# Antibody variants against a bacterial thiamine-biosynthesis sulfur transfer protein

The target was a bacterial sulfur transfer protein involved in thiamine biosynthesis, possibly one domain of it. The binder was an antibody variable fragment, with one heavy-chain and one light-chain domain.

Target sequence: MNISVNGERRRIAPGTALDTLVKTLTAAPSGVAAALNETVVPRAQWSSTALSEGDRVEVLTAVQGG

Starting binder sequence: VH: QVQLVQSGAEVKKPGSSVKVSCKASGGSISKDLVSWVRQAPGQGLEWMGWIYPKIEADNYAQKFQGRVIITADESSNTAYMELNSLKSEDTAVYYCAKPADPDDGDDDAGRSGALAIWGQGTMVTVSS VL: DIVLTQTPLSLPVSLGDQASISCRSSQSLANIYASNLLHWYLQKPGQSPKLLIYKASNRASGVPDRFSGSGSGTDFTLKISRVEAEDLGVYFCSQVGFVRKITFGAGTKLELK

Residues are numbered sequentially along each chain shown, not by an antibody scheme. All structures were modelled, and the effect of each mutation was inferred from how a structure prediction model scored the interface; nothing was measured. Each variant was compared with the parent sequence, meaning the best design so far, which was replaced only by a variant predicted to bind better.

## The starting site

The modelled antibody covered the target helix carrying T20, K23, T24 and L25, together with nearby loops and strand residues L60 and T61. On the heavy chain, D32 formed a salt bridge with target K23, W50 and Y52 lay against T24, and I55 paired backbone to backbone with A13. On the light chain, V99 paired in the same way with target L25, and the R100 side chain hydrogen-bonded to the backbone of K23.

## Light-chain I32T/R100Q

According to the prediction, the light-chain I32T/R100Q variant bound the target no differently from the parent sequence. In the first light-chain CDR, I32 had covered target L60 and T61 and made a backbone hydrogen bond to T26; T32 kept only a slight contact with T61. In the third, Q100 preserved the side-chain hydrogen bond to the K23 backbone. That shared polar contact may have helped hold the interface together.

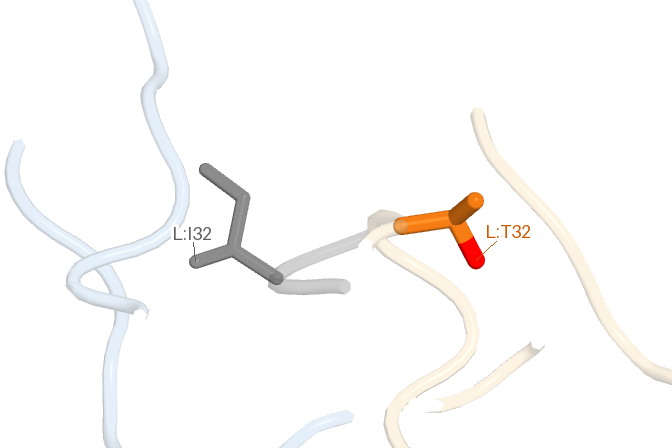
Light-chain I32T, with the old side chain in gray, the new one in orange and the old binder laid onto the new pose; no target residue is close enough to be drawn. In every panel, a dashed line is a polar contact in that particular model; the description keeps to bonds found in a majority of the models.

## Heavy-chain I55A/light-chain V99A

Interface score for heavy-chain I55A/light-chain V99A against the target: likely better than that of the parent sequence. Both mutations were carried forward. A55, in the second heavy-chain CDR, gave up contact with target T16 and T20 but touched I12, and A99 lost its side-chain contact with L25. Both residues kept their backbone pairing, with A13 and L25 respectively, so the larger side chains were apparently dispensable. The contacts did not show why the prediction improved, or which mutation mattered more.

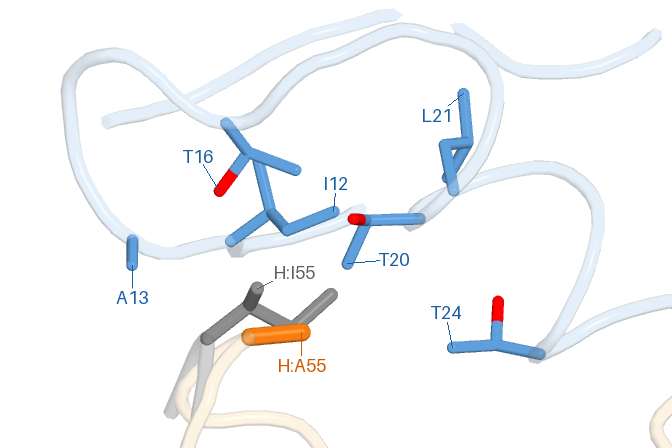
Heavy-chain I55A near target residues I12, A13, T16, T20, L21 and T24.

## Light-chain S35G/V96Y

In a word, the predicted effect of light-chain S35G/V96Y was worse, and by a large margin. S35 had rested against target A28, and V96 had only grazed A27. Neither replacement was placed confidently at the interface. The bulk of tyrosine may have been hard to fit beside A27, but the loss of the serine side chain was not tested separately.

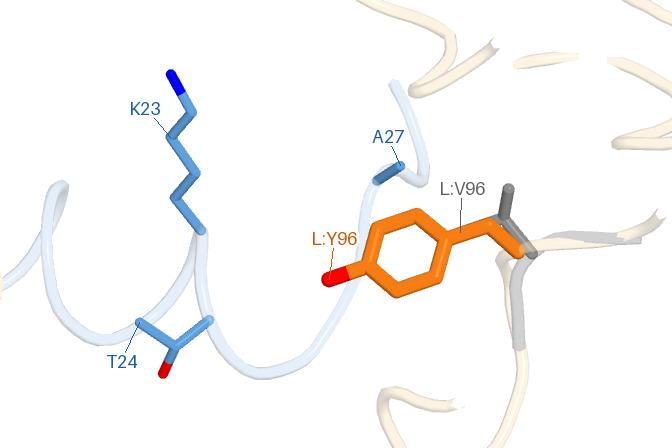
Light-chain V96Y near target residues K23, T24 and A27, with the variant laid onto the earlier design's pose.

## Heavy-chain Y52I/A55P

According to the prediction, the heavy-chain Y52I/A55P variant bound the target much worse than the parent sequence. Y52 had covered target T20, K23 and T24, while A55 had paired through its backbone with A13. The model gave no reliable placement for I52 or P55. Proline's constrained backbone may have suited position 55 poorly, although the simultaneous loss of the tyrosine ring left the cause unresolved.

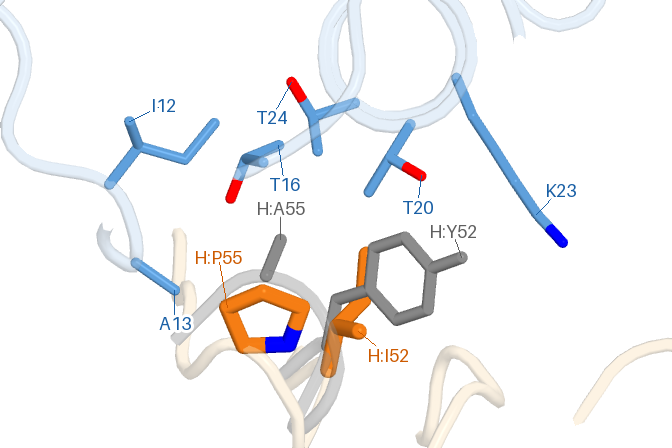
Heavy-chain A55P and Y52I near target residues I12, A13, T16, T20, K23 and T24, with the variant laid onto the earlier design's pose.

## Heavy-chain E56V/light-chain V96F

Interface score for heavy-chain E56V/light-chain V96F against the target: likely far worse than that of the parent sequence. E56 had lain against target A13, and V96 had made a marginal contact with A27. The new residues could not be positioned with confidence. One mutation removed a charge and the other added an aromatic ring, and this variant could not separate their effects.

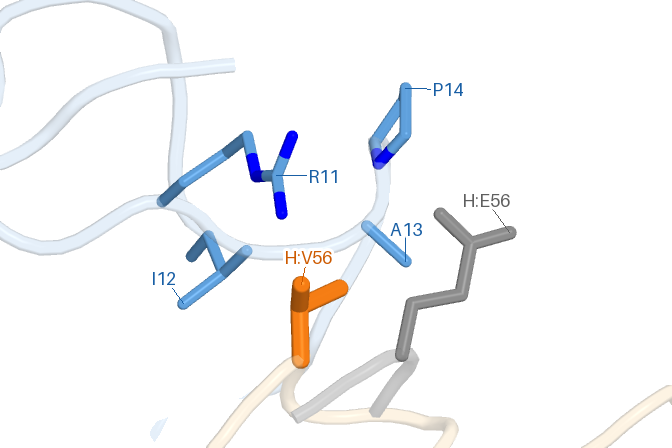
Heavy-chain E56V near target residues R11, I12, A13 and P14.

## Light-chain V96W/R100T

In a word, light-chain V96W/R100T was predicted to be worse, again by a wide margin. In the parent sequence, R100 reached target T24, T26 and A27 as well as hydrogen-bonding to the K23 backbone. Threonine is much shorter and probably could not span the same surface. W96 was also far larger than the valine it replaced, so the blame could not be assigned.

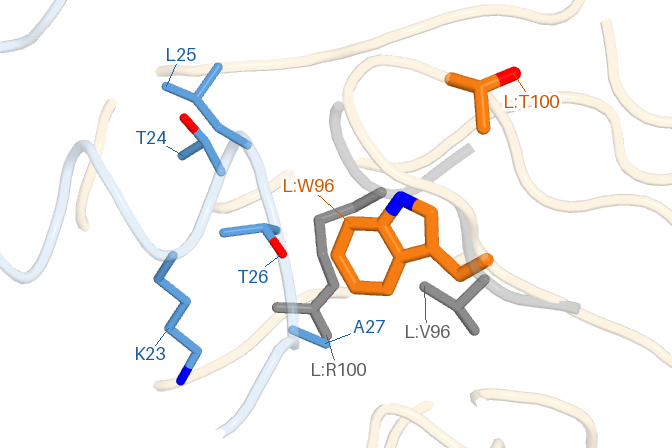
Light-chain R100T and V96W near target residues K23, T24, L25, T26 and A27, with the variant laid onto the earlier design's pose.

## Heavy-chain E56V

According to the prediction, the heavy-chain E56V variant bound the target worse than the parent sequence. V56 still touched target A13, but heavy-chain L33 lost its contact with K23. The likely cost was polarity at position 56. The drop was smaller than when E56V was joined by light-chain V96F, which suggested that the phenylalanine had added to the harm.

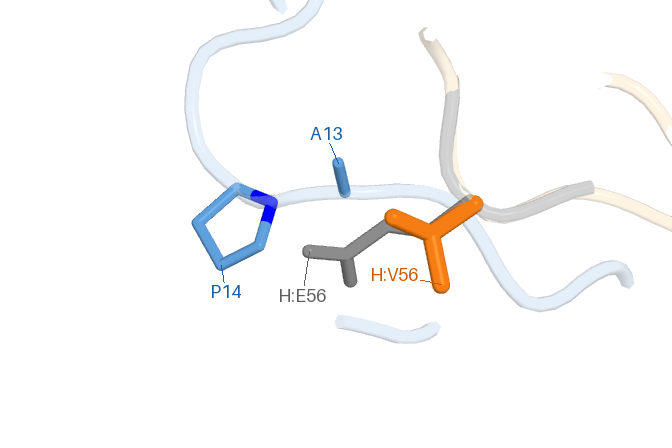
Heavy-chain E56V near target residues A13 and P14.

## Light-chain R100G

Interface score for light-chain R100G against the target: likely far worse than that of the parent sequence. Glycine kept only faint contact with target T24 and L25, and the hydrogen bond to the K23 backbone disappeared. With no other mutation present, the result pointed to the arginine side chain as an important part of the modelled interface.

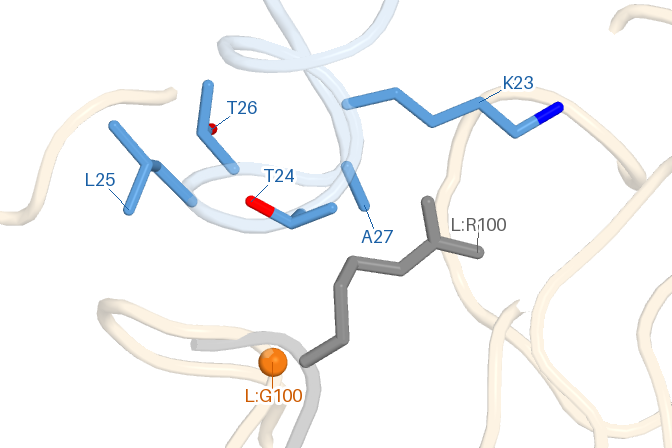
Light-chain R100G near target residues K23, T24, L25, T26 and A27.

## Heavy-chain W50H

In a word, heavy-chain W50H was predicted to be worse, and strongly so. W50, in the second heavy-chain CDR, had lain against target T24, whereas H50 had no dependable placement. Histidine is smaller and more polar, so it probably could not replace tryptophan's broad nonpolar surface.

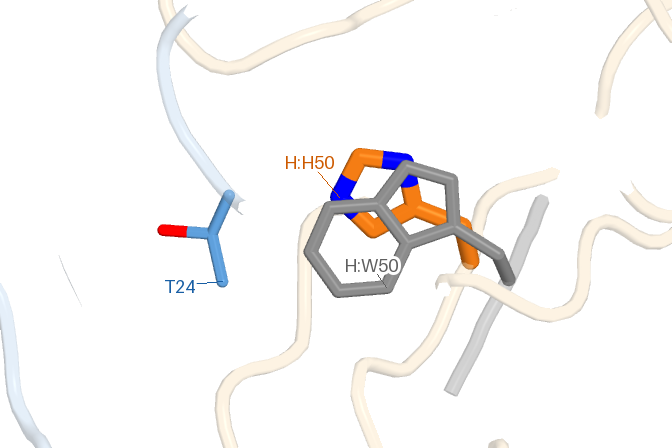
Heavy-chain W50H near target residue T24.

## Light-chain I32T

According to the prediction, the light-chain I32T variant bound the target better than the parent sequence, and T32 was carried forward. The contact with target T61 actually became slighter, so the listed contacts did not explain the gain. A polar side chain may simply have suited this edge of the site better than isoleucine.

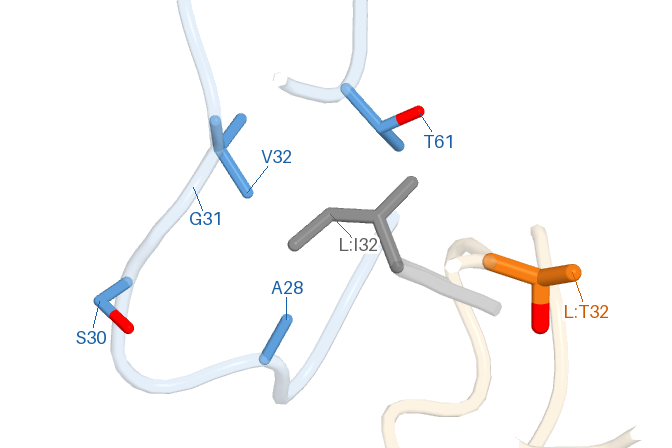
Light-chain I32T near target residues A28, S30, G31, V32 and T61.

## Heavy-chain K54M/light-chain N31V

Interface score for heavy-chain K54M/light-chain N31V against the target: likely worse than that of the parent sequence. M54 made weaker contact with target T20 than K54 had, and V31 lost the contact N31 had made with V63. Both mutations replaced polar side chains with nonpolar ones, which may have been unfavorable, but neither was isolated.

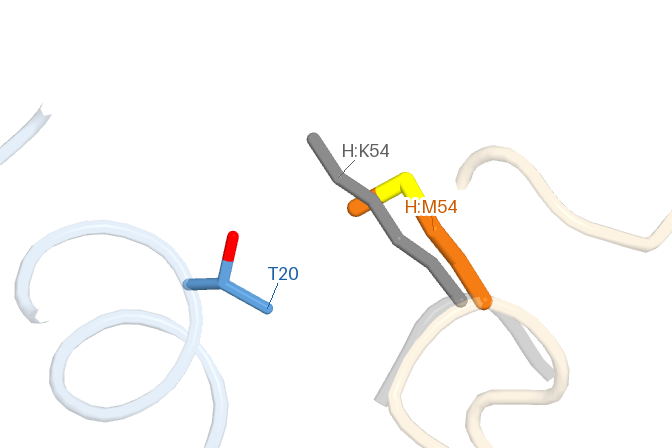
Heavy-chain K54M near target residue T20.

## Heavy-chain D32M/light-chain R100T

In a word, heavy-chain D32M/light-chain R100T was predicted to be much worse. D32 had formed a salt bridge with target K23, and uncharged methionine could not. At the same time, threonine again replaced the long R100 side chain. Neither new residue was confidently placed, and the two losses could not be weighed separately.

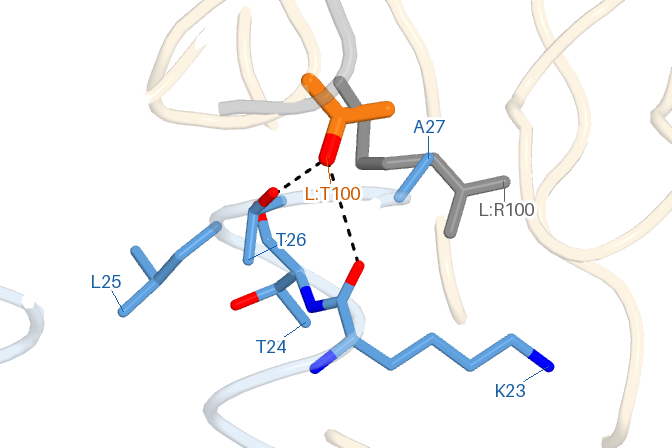
Light-chain R100T near target residues K23, T24, L25, T26 and A27.

## Light-chain Y33H/G97K

According to the prediction, the light-chain Y33H/G97K variant bound the target much worse than the parent sequence. Y33 had contacted target T26 and T61, made a backbone hydrogen bond to T26, and used its side chain to hydrogen-bond to the V59 backbone. H33 touched only A28, while K97 kept the faint L25 contact of G97. Histidine's smaller side chain may have been a poor substitute, though a contribution from K97 remained possible.

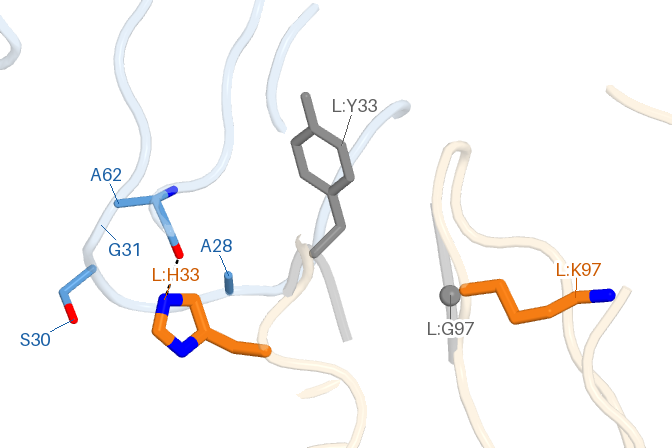
Light-chain Y33H and G97K near target residues A28, S30, G31 and A62, with the old binder laid onto the new pose.

## Heavy-chain D32Y

Interface score for heavy-chain D32Y against the target: likely worse than that of the parent sequence. Y32 covered target K23 and its side chain hydrogen-bonded to the K23 backbone, but the salt bridge was gone. Losing a negative charge opposite lysine was a plausible cause. Contacts from heavy-chain L33 and Y52 to K23, and from light-chain S35 to A28, were also lost.

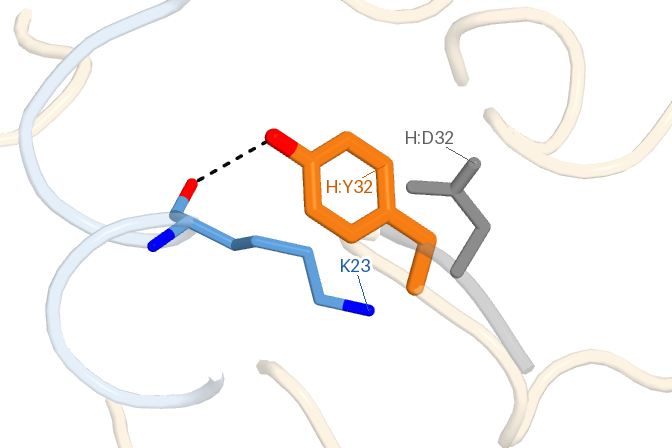
Heavy-chain D32Y near target residue K23.

## Heavy-chain L33F

In a word, the predicted effect of heavy-chain L33F was neutral. F33 kept contact with target K23 and added T24, and light-chain R100 also reached K23. Against this, the D32 salt bridge with K23 was lost, as were Y52's contact with T20 and S35's with A28. The larger aromatic surface may have offset these losses.

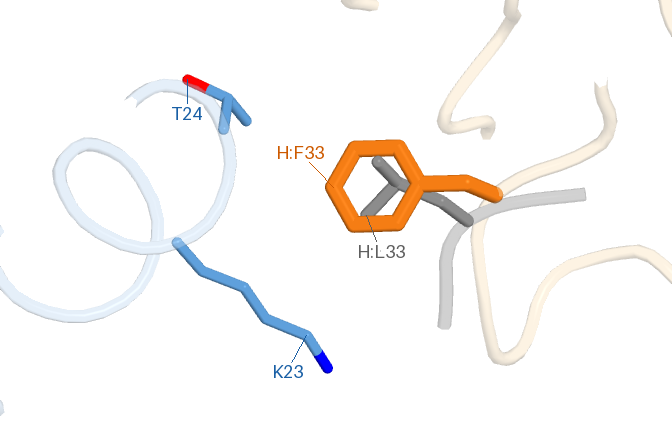
Heavy-chain L33F near target residues K23 and T24.

## Heavy-chain Y52W/light-chain T32Y

According to the prediction, the heavy-chain Y52W/light-chain T32Y variant bound the target much worse than the parent sequence. W52 retained contact with target T20, K23 and T24, Y32 gained contact with T61, and heavy-chain D58 formed a salt bridge with R11. However, the D32 salt bridge and the contacts of L33 and S35 disappeared. Added bulk may have disturbed the fit, but the contacts did not show which mutation was responsible.

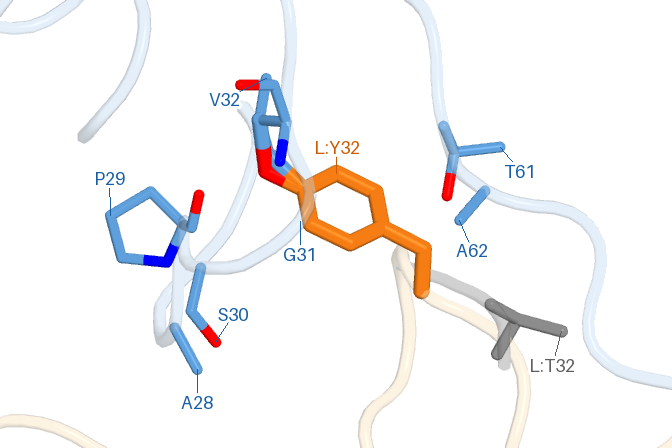
Light-chain T32Y near target residues A28, P29, S30, G31, V32, T61 and A62.

## Light-chain R100L

Interface score for light-chain R100L against the target: likely far worse than that of the parent sequence. L100 still touched target T24, L25, T26 and A27, but it could not form the side-chain hydrogen bond to the K23 backbone. Nonpolar contact alone was therefore probably not enough at this position.

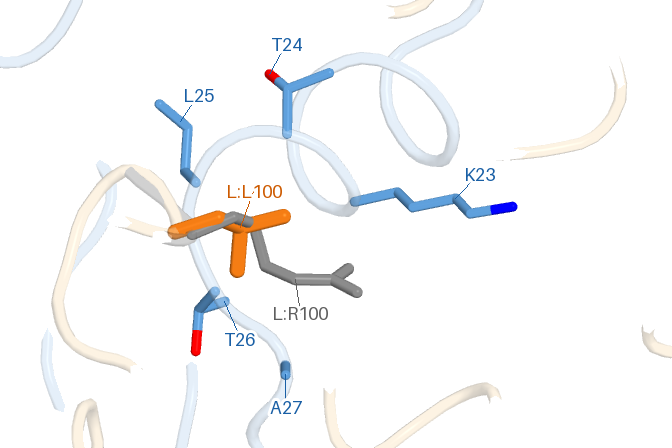
Light-chain R100L near target residues K23, T24, L25, T26 and A27.

## Heavy-chain E56S/light-chain F98Y

In a word, heavy-chain E56S/light-chain F98Y was predicted to be better, and both mutations were carried forward. S56 kept contact with target A13. Y98 still covered L25, and its side chain added a hydrogen bond to N6, a likely contributor to the gain. Light-chain Y33 also met V32, while S35 lost A28. The separate effects of the two mutations remained unknown.

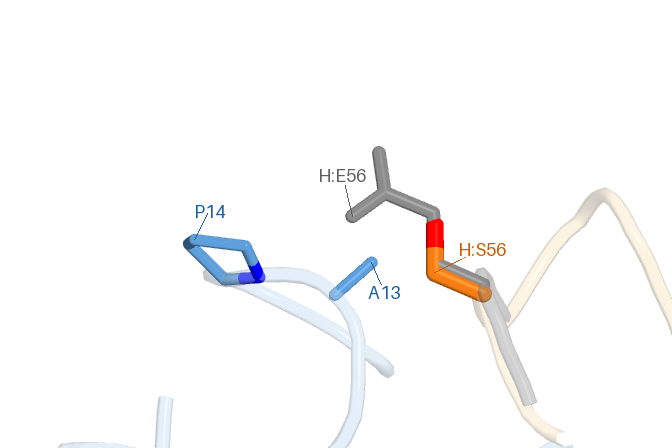
Heavy-chain E56S near target residues A13 and P14.

## The final design

This last variant was the best overall, and was predicted to bind far better than the starting design. It combined heavy-chain I55A/E56S with light-chain I32T/F98Y/V99A. Confidence in its modelled interface was moderate.

Final binder sequence: VH: QVQLVQSGAEVKKPGSSVKVSCKASGGSISKDLVSWVRQAPGQGLEWMGWIYPKASADNYAQKFQGRVIITADESSNTAYMELNSLKSEDTAVYYCAKPADPDDGDDDAGRSGALAIWGQGTMVTVSS VL: DIVLTQTPLSLPVSLGDQASISCRSSQSLANTYASNLLHWYLQKPGQSPKLLIYKASNRASGVPDRFSGSGSGTDFTLKISRVEAEDLGVYFCSQVGYARKITFGAGTKLELK

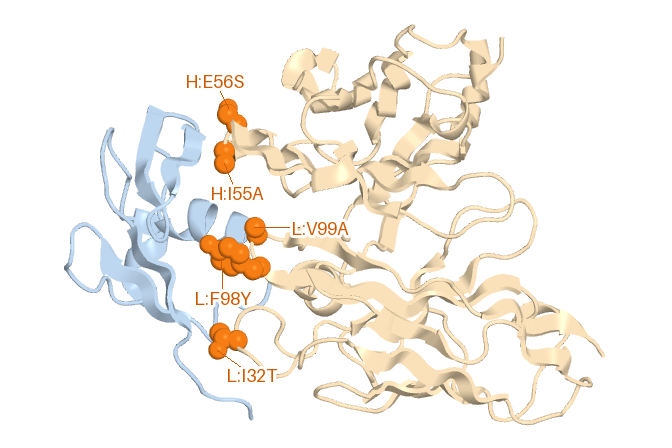
The whole final complex, with the target in pale blue, the binder in pale orange and the side chains that differ from the start as orange spheres.

## What this target wants from a binder

The predictions favored a polar, hydrogen-bonding side chain at light-chain 100, facing the backbone of target K23. Arginine served best. Glutamine was tolerated alongside I32T, whereas glycine and leucine each failed badly alone, and threonine appeared only in poor pairs.

On the heavy chain, they favored tryptophan at 50 against target T24 and aspartate at 32 near K23. The aspartate's salt bridge was probably not the whole story, since L33F lost it without a predicted penalty. Tyrosine at 52 was part of the best design, but its replacements were tested only in pairs.

Small residues worked at heavy-chain 55 and light-chain 99, where backbone pairing with target A13 and L25 persisted. Proline at 55 is best avoided, with the caution that it was tried only beside Y52I. Heavy-chain 56 appeared to prefer a polar residue over valine. Light-chain 32 favored threonine over isoleucine, and tyrosine at 98 offered a polar contact with target N6.

Large aromatic residues at light-chain 96, beside target A27, are also best avoided: all three tried came with steep predicted losses, though always alongside another mutation. Light-chain Y33 seems worth keeping, with similar doubt. Overall, the predictions favored precise polar and backbone contacts around the K23 helix over simply adding bulk.